The target is a polymer-forming cytoskeletal family protein from Gammaproteobacteria.

Target sequence: MFKTNKPTQIREGQVDTMIGPQVVIRGDLHFSGGLYIEGRVIGKLVAQDGQPASLTLAENGSIEGEVRAPIVVLNGELNGDVYASERVELAAKARVQGNVHYKVVEMTAGSMLTGRLIHVDAHAAALPSPEALITADALMD

Starting binder sequence: SELSELILRFERDGRPERRRLRLTEEEQEELNEIIEENGGAVFSSEAQLEALLRFFEEVLRRRRR

In silico complex, binder last:
């Protein structure tokens, strides 16, 4: 039985994976579902294609590198670029240095962005980037 | 779609405010110029909030014509 009418979007606030405040990750993370980060990540965070996903960076957490996910909620420090195909939120204590690619951006007073807000074209956003495809091939081998 | 959506949440006179604006690519570039002129910070001061609100008013003013 194929049922496609059910919403597959992750509800904001859902947590399936938690990276605690004492964790430091150097490398790339591929995830689905709700990812909640209180620690430090240095590398790329990439939501898996075809799965609902959201990333929430907590106030004391930090990311240095690149984030690609449908929904990205930032409460802490991010140094690098965000590619949010559906929505990005900069909460009051968010500090972002880099470019934010968005369709919908919500910014709360107190937040800071040093960089550019760049519109995500719906047609271009549907195509994976060449770099992401090369990385995916390596992972699937 | 050509339009992006910007939502600002702030407090004025002790009351929460939420302003929503859909931007064309040209308006998006104007927004980025405002951000760059303010040193990249969007909401860290009253002056930056006022600059963003003036941008909202200007965009809305253009569309009424």
């Amino acid at each position: 039985m194929f049922k496609t009418n059910k919403p597959t979007q992750i509800r904001e606030g859902q947590v399936d994976t938690m990276i605690g405040p004492q964790v430091v990750i150097r490398g790339d993370l591929h995830f689905s579902g709700g990812l909640y980060i209180e620690g430090r990540v240095i590398g790329k965070l990439v939501a898996q294609d075809g799965q609902p996903a959201s990333l929430t960076l907590a106030e004391n957490g930090s990311i240095e590198g690149e984030v690609r996910a449908p929904i990205v909620v930032l409460n802490g420090e991010l140094n690098g670029d965000v590619y949010a195909s559906e929505r990005v939120e900069l909460a009051a204590k968010a500090r972002v240095q880099g470019n934010v690619h968005y369709k919908v951006v919500e910014m709360t007073a107190g937040s800071m962005l040093t960089g550019r807000l760049i519109h995500v074209d719906a047609h271009a956003a549907a195509l994976p980037s060449p770099e992401a495809l090369i990385t995916a091939d390596a992972l699937m081998d | 779609s050509e339009l992006s959506e910007l939502i600002l949440r702030f407090e004025r006179d002790g009351r929460p405010e939420r302003r929503r604006l859909r931007l064309t690519e040209e308006e998006q570039e104007e927004l980025n110029e405002i951000i760059e002129e303010n040193g990249g910070a969007v909401f860290s001061s009253e002056a930056q909030l006022e600059a963003l609100l003036r941008f909202f008013e200007e965009v809305l003013r253009r569309r009424r014509r």

Every structure and every effect on binding described here comes from computational prediction, not from measurement.

Problem: What does Ser4Ala, in the binder's first strand, do to the starting design?

Solution: The mutant is predicted to bind more tightly and becomes the reference. Alanine gives up serine's hydrogen bond to target Tyr102 but still rests against Tyr102 and His119, so a small nonpolar group seems sufficient beside these rings. Binder Arg9 also gains a salt bridge to target Glu89.

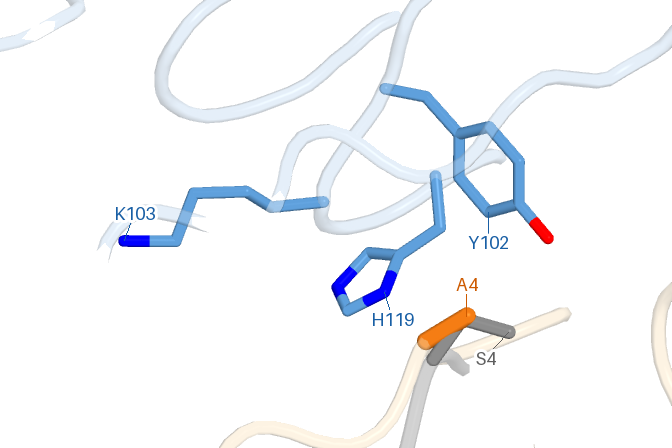
Ser4Ala beside target Tyr102, Lys103 and His119, with the old side chain gray, the new one orange and target residues blue. Throughout, dashed lines are the polar contacts of just the one model drawn; the text follows the consensus of the predictions, so the two can differ.

Problem: How does Gln28Asn/Ala41Gln, in the first helix and third strand, compare with the reference?

Solution: Predicted affinity rises, and both mutations are kept. The shorter Asn28 retains the hydrogen bond to target Tyr102 and adds one to the Leu117 backbone, while binder Leu31 comes to lie against Leu117. Position 41 trades backbone pairing with target Leu113 for contact with Met112. Either mutation could be responsible.

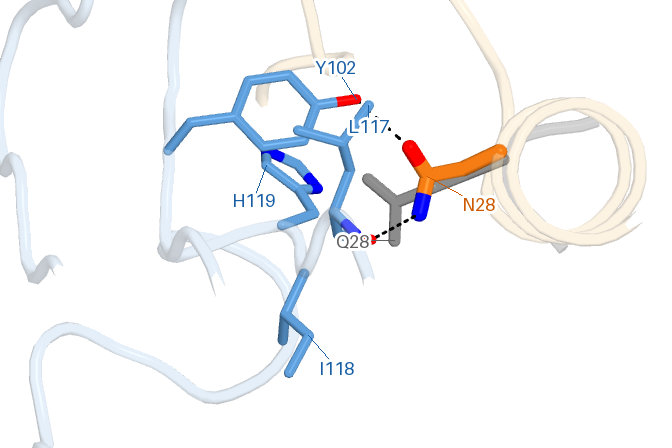
Gln28Asn with target Tyr102, Leu117, Ile118 and His119.

Problem: What follows from Asn32Gln, in the first helix?

Solution: Computed binding goes down, so Asn32 stays. Glutamine makes the same contacts with target Arg116 and Leu117, and binder Gly40 gains backbone pairing with target Gly115. However, binder Asn28 stops packing against target Tyr102, and binder Leu31 leaves Leu117. The extra methylene may nudge the helix out of place.

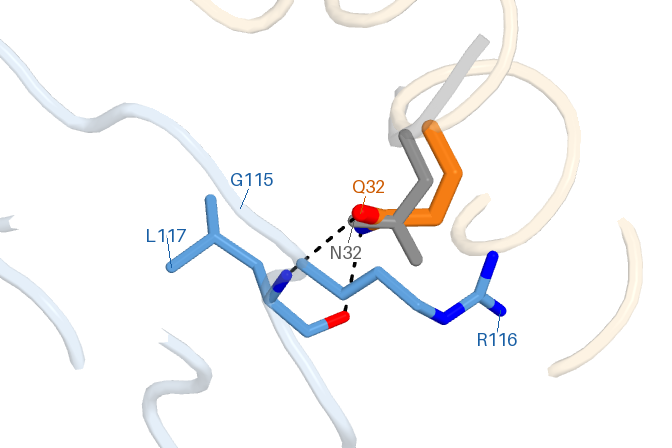
Asn32Gln near target Gly115, Arg116 and Leu117, with the earlier binder overlaid on the mutant's pose.

Problem: How does Val42Leu/Ser44Leu, in the third strand, fare?

Solution: This mutant is predicted to bind more tightly and is the new reference. The pose shifts: position 42 still touches target Met107, but its backbone now pairs with Leu113 instead of Ser111. Where Ser44 had no stable contact, Leu44 lies against target Met107, Thr108 and Ala109 and pairs with the backbone of Gly110 and Ser111.

Binder Gly40 pairs with target Gly115, Gln41 hydrogen-bonds to Thr114, and Phe43 leaves Ala109 and packs against Gly110. Together, the leucines probably favor a better strand alignment with more nonpolar surface buried.

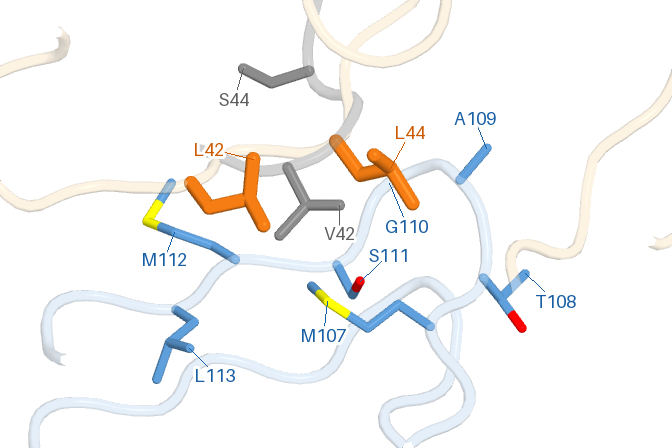
Val42Leu/Ser44Leu along target residues Met107 to Leu113.

Problem: What is the effect of Phe10Trp, in the first strand?

Solution: Predicted affinity falls sharply, and the mutation is dropped. Phe10 only grazes target Ala109, yet with tryptophan the complex cannot be modelled with confidence. So marginal a contact does not explain the loss; the larger ring may disturb the binder's own packing.

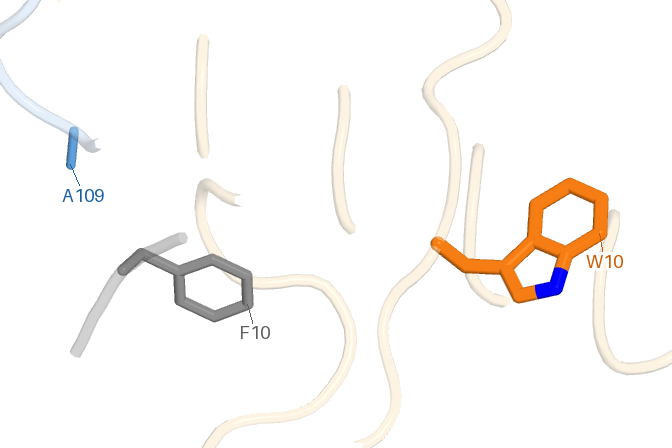
Phe10Trp near target Ala109, with the mutant overlaid on the reference pose.

Problem: What happens with Arg18His/Gln41Ile, in the second and third strands?

Solution: Computed binding is about the same, and the reference stands. His18 loses arginine's salt bridge to target Glu106. Ile41 still touches target Met112 and replaces the hydrogen bond to Thr114 with packing. Both polar interactions may be dispensable, or the new packing may offset their loss.

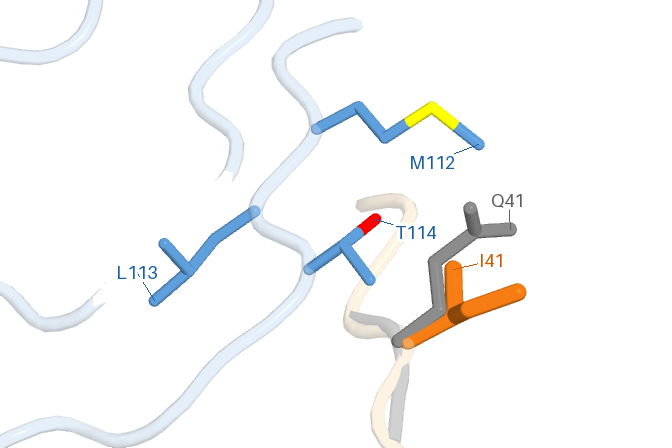
Gln41Ile with target Met112, Leu113 and Thr114.

Problem: How does Leu44Phe, in the third strand, affect binding?

Solution: The mutant is predicted to bind more weakly, so Leu44 remains. The ring keeps leucine's contacts and also packs against target Gly110, but binder Phe43 loses its own contact with Gly110, and binder Gln41 its hydrogen bond to target Thr114. A bulkier, flatter side chain seems to fit at its neighbors' expense.

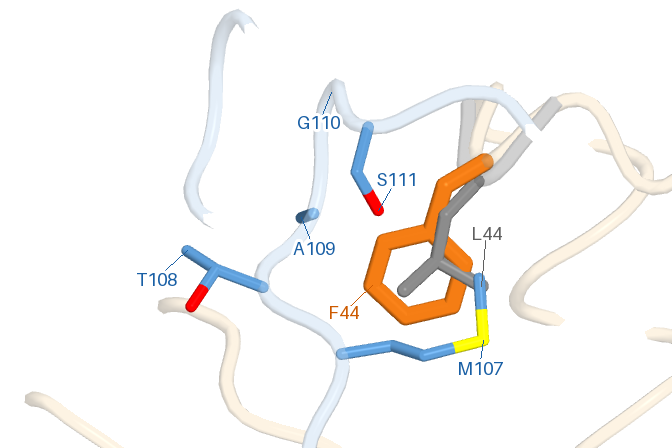
Leu44Phe beside target residues Met107 to Ser111.

Problem: What does Phe10His/Phe43Gln do in the first and third strands?

Solution: Computed binding goes down steeply, and neither mutation is kept. His10, like phenylalanine, only brushes target Ala109. Gln43 holds on to target Met112 but loses Gly110, and binder Leu44 slips off target Thr108. Glycine leaves its backbone exposed, a surface that a flat ring can cover well. Position 10 has already proved sensitive, though, so the loss cannot be assigned to position 43 alone.

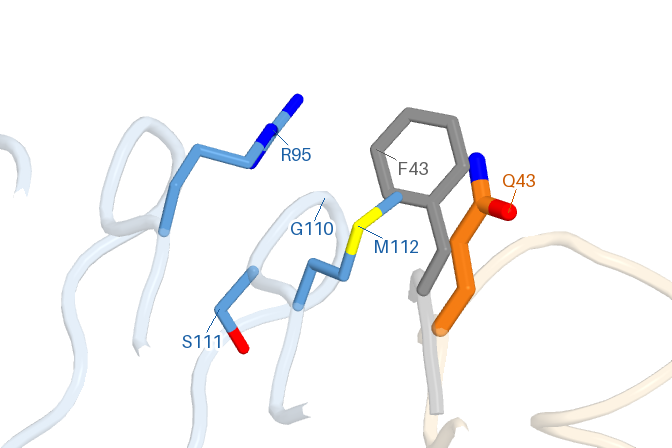
Phe43Gln with target Arg95, Gly110, Ser111 and Met112.

Problem: How does Ile35Ser/Leu42Gln, in the first helix and third strand, compare?

Solution: Predicted affinity falls, and the reference is retained. Ser35 no longer reaches target Leu117, and Gln42 keeps its backbone pairing with Leu113 but loses Met107. Binder Gly40, Gln41 and Phe43 also lose their links to target Gly115, Thr114 and Gly110, respectively. Polar side chains probably suit this hydrophobic patch poorly, though each mutation's share is unknown.

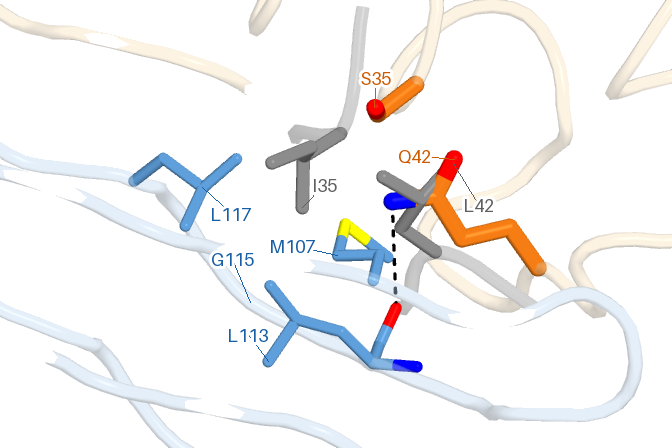
Ile35Ser/Leu42Gln with target Met107, Leu113, Gly115 and Leu117.

Problem: What is the result of Phe43Tyr, in the third strand?

Solution: Predicted affinity is essentially unchanged, and Phe43 stays. Tyrosine covers target Gly110 and Met112 just as phenylalanine does, although binder Leu44 loses touch with target Thr108. The ring appears to be what counts, with the hydroxyl merely tolerated.

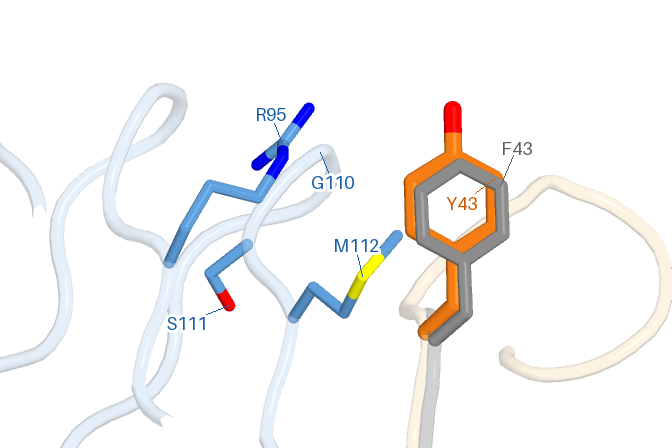
Phe43Tyr with target Arg95, Gly110, Ser111 and Met112.

Problem: What does Arg9Thr, in the first strand, change?

Solution: Computed binding holds level, so the mutation is not adopted. Threonine replaces the salt bridge to target Glu106 with a hydrogen bond, still touches Thr108, and preserves backbone pairing with Met107 and Ala109. Binder Leu44 again loses target Thr108. A positive charge seems unnecessary here when a polar, strand-favoring residue takes over.

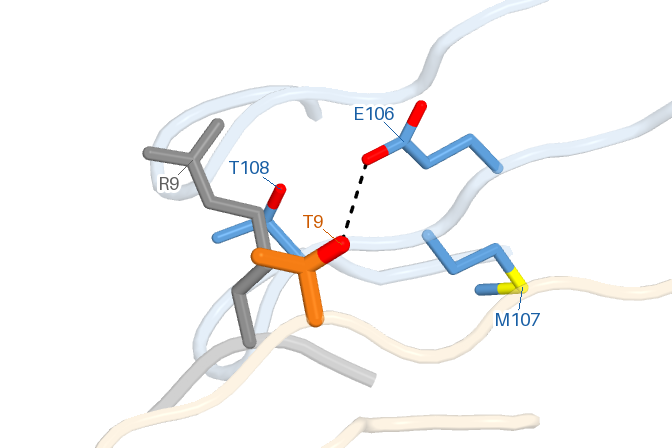
Arg9Thr with target Glu106, Met107 and Thr108.

Problem: How does Leu6Phe, in the first strand, perform?

Solution: The mutant is predicted to bind more tightly and becomes the reference. Leucine touches only target Val105, whereas phenylalanine spans Val105 and Met107. Aromatic rings pack well against methionine, and this one probably fills space left open on the hydrophobic face of the target's strand.

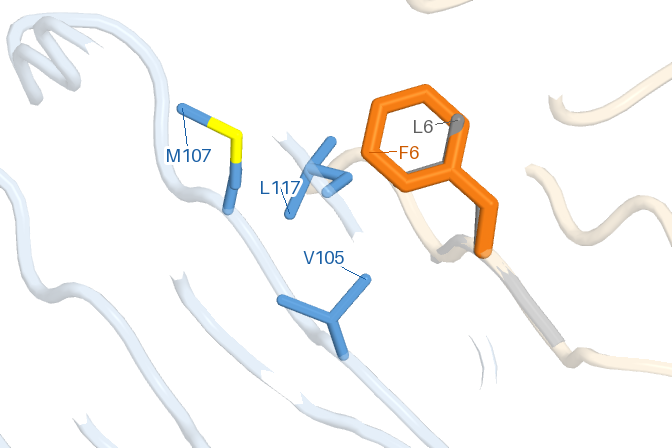
Leu6Phe with target Val105, Met107 and Leu117.

Problem: What comes of Glu2Asn/Phe43Ala, in the N-terminal loop and third strand?

Solution: Predicted affinity falls, and both mutations are set aside. Asn2 keeps the backbone hydrogen bond to target His119 but loses the salt bridge to Lys103. Ala43 still touches target Met112 but no longer covers Gly110. This mutant alone cannot show which loss matters.

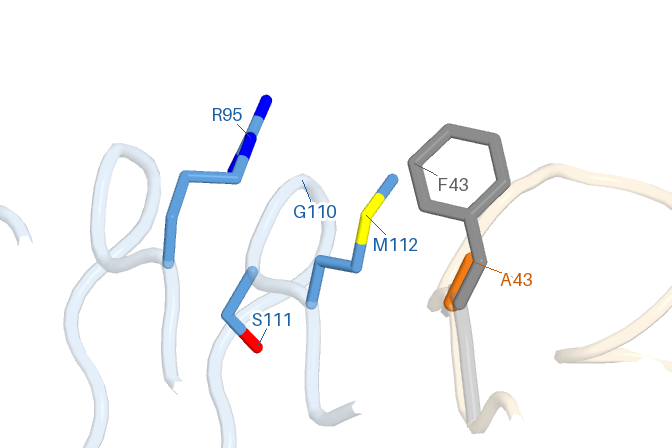
Phe43Ala with target Arg95, Gly110, Ser111 and Met112.

Problem: What is the effect of Glu5Val, in the first strand?

Solution: Computed binding hardly moves, and Glu5 is retained. Valine preserves the backbone pairing with target Lys103 and Val105 and the contact with Val104, suggesting that this position works mainly through its backbone. Salt bridges from binder Glu2 to target Lys103 and from binder Glu36 to target Arg116 disappear at no evident net cost.

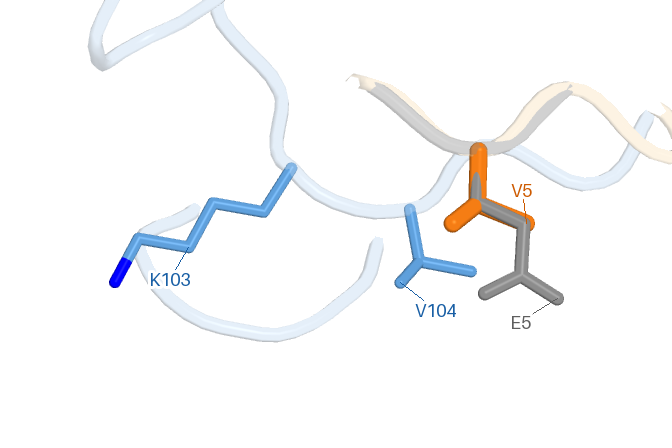
Glu5Val with target Lys103 and Val104.

Problem: How does Glu2Asn fare alone?

Solution: It is predicted to bind about as well as the reference, which stays in place. The salt bridge to target Lys103 is lost again, while the backbone hydrogen bond to His119 survives. Because this costs little, Phe43Ala is the likely cause of the decline in Glu2Asn/Phe43Ala.

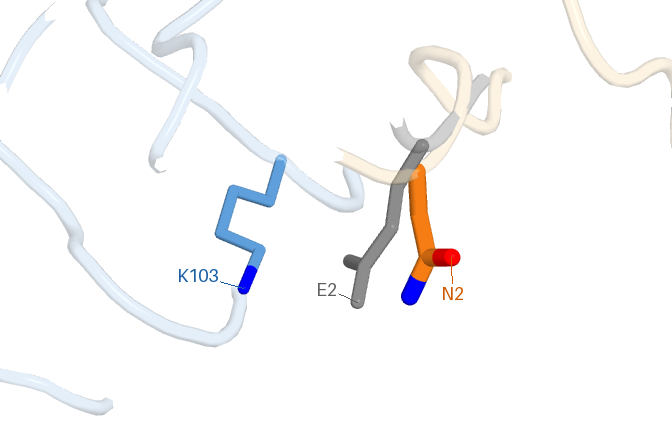
Glu2Asn beside target Lys103.

Problem: What happens with Phe43Ala/Glu58Arg, in the third strand and second helix?

Solution: This mutant is predicted to bind much more weakly and is discarded. Ala43 again uncovers target Gly110, consistent with a preference for a ring there. Neither Glu58 nor Arg58 makes stable contact with the target, so the contacts do not explain why this drop exceeds that of Glu2Asn/Phe43Ala. The charge reversal might affect the binder's own structure.

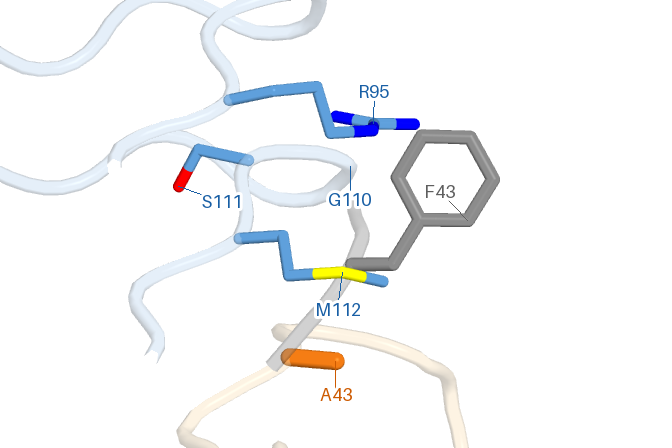
Phe43Ala with target Arg95 and residues Gly110 to Met112.

Problem: What does Gly40His, in the loop before the third strand, do?

Solution: Computed binding goes far down, and Gly40 stays. Histidine retains the backbone pairing with target Gly115, so the contacts offer no explanation. Glycine can adopt backbone angles that strain other residues, and this loop may depend on that freedom.

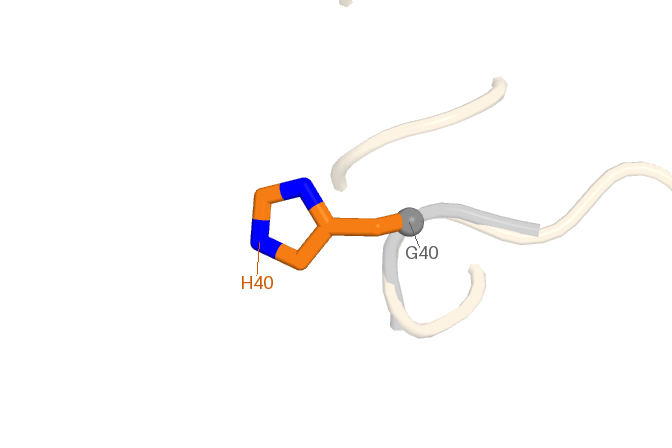
Gly40His in the binder, with no target residue near enough to be drawn.

The best design overall carries Ser4Ala/Leu6Phe/Gln28Asn/Ala41Gln/Val42Leu/Ser44Leu. It is predicted to bind far more tightly than the starting design, and its interface is modelled with confidence.

Final binder sequence: SELAEFILRFERDGRPERRRLRLTEEENEELNEIIEENGGQLFLSEAQLEALLRFFEEVLRRRRR

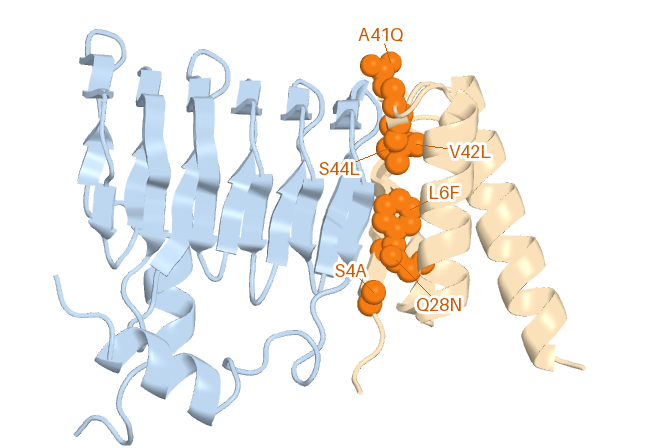
The final complex, with the target pale blue, the binder pale orange and side chains that differ from the start shown as orange spheres.

The predictions favor a binder that pairs backbone to backbone with two stretches of this target: binder positions 5, 7 and 9 with target Lys103 to Ala109, and positions 40, 42 and 44 with target Gly110 to Gly115. Hydrophobic side chains gather around target Met107, with phenylalanine favored at binder position 6 and leucines at 42 and 44. Position 43 prefers an aromatic ring, phenylalanine or tyrosine, over target Gly110 and Met112.

Alanine suits binder position 4, beside target Tyr102 and His119. In the first helix, the favored arrangement has short amides at 28 and 32 hydrogen-bonding to the backbone of target Leu117, with binder Leu31 and Ile35 packed against that residue. Binder positions 2, 5 and 9 tolerate losing their charge, and 18 and 41 tolerate being changed together.

The predictions argue against extra bulk at binder positions 32 and 44, removing the ring at 43, and making 35 and 42 polar together. They also favor leaving binder Phe10 and Gly40 alone, even though neither offers the target much side-chain contact.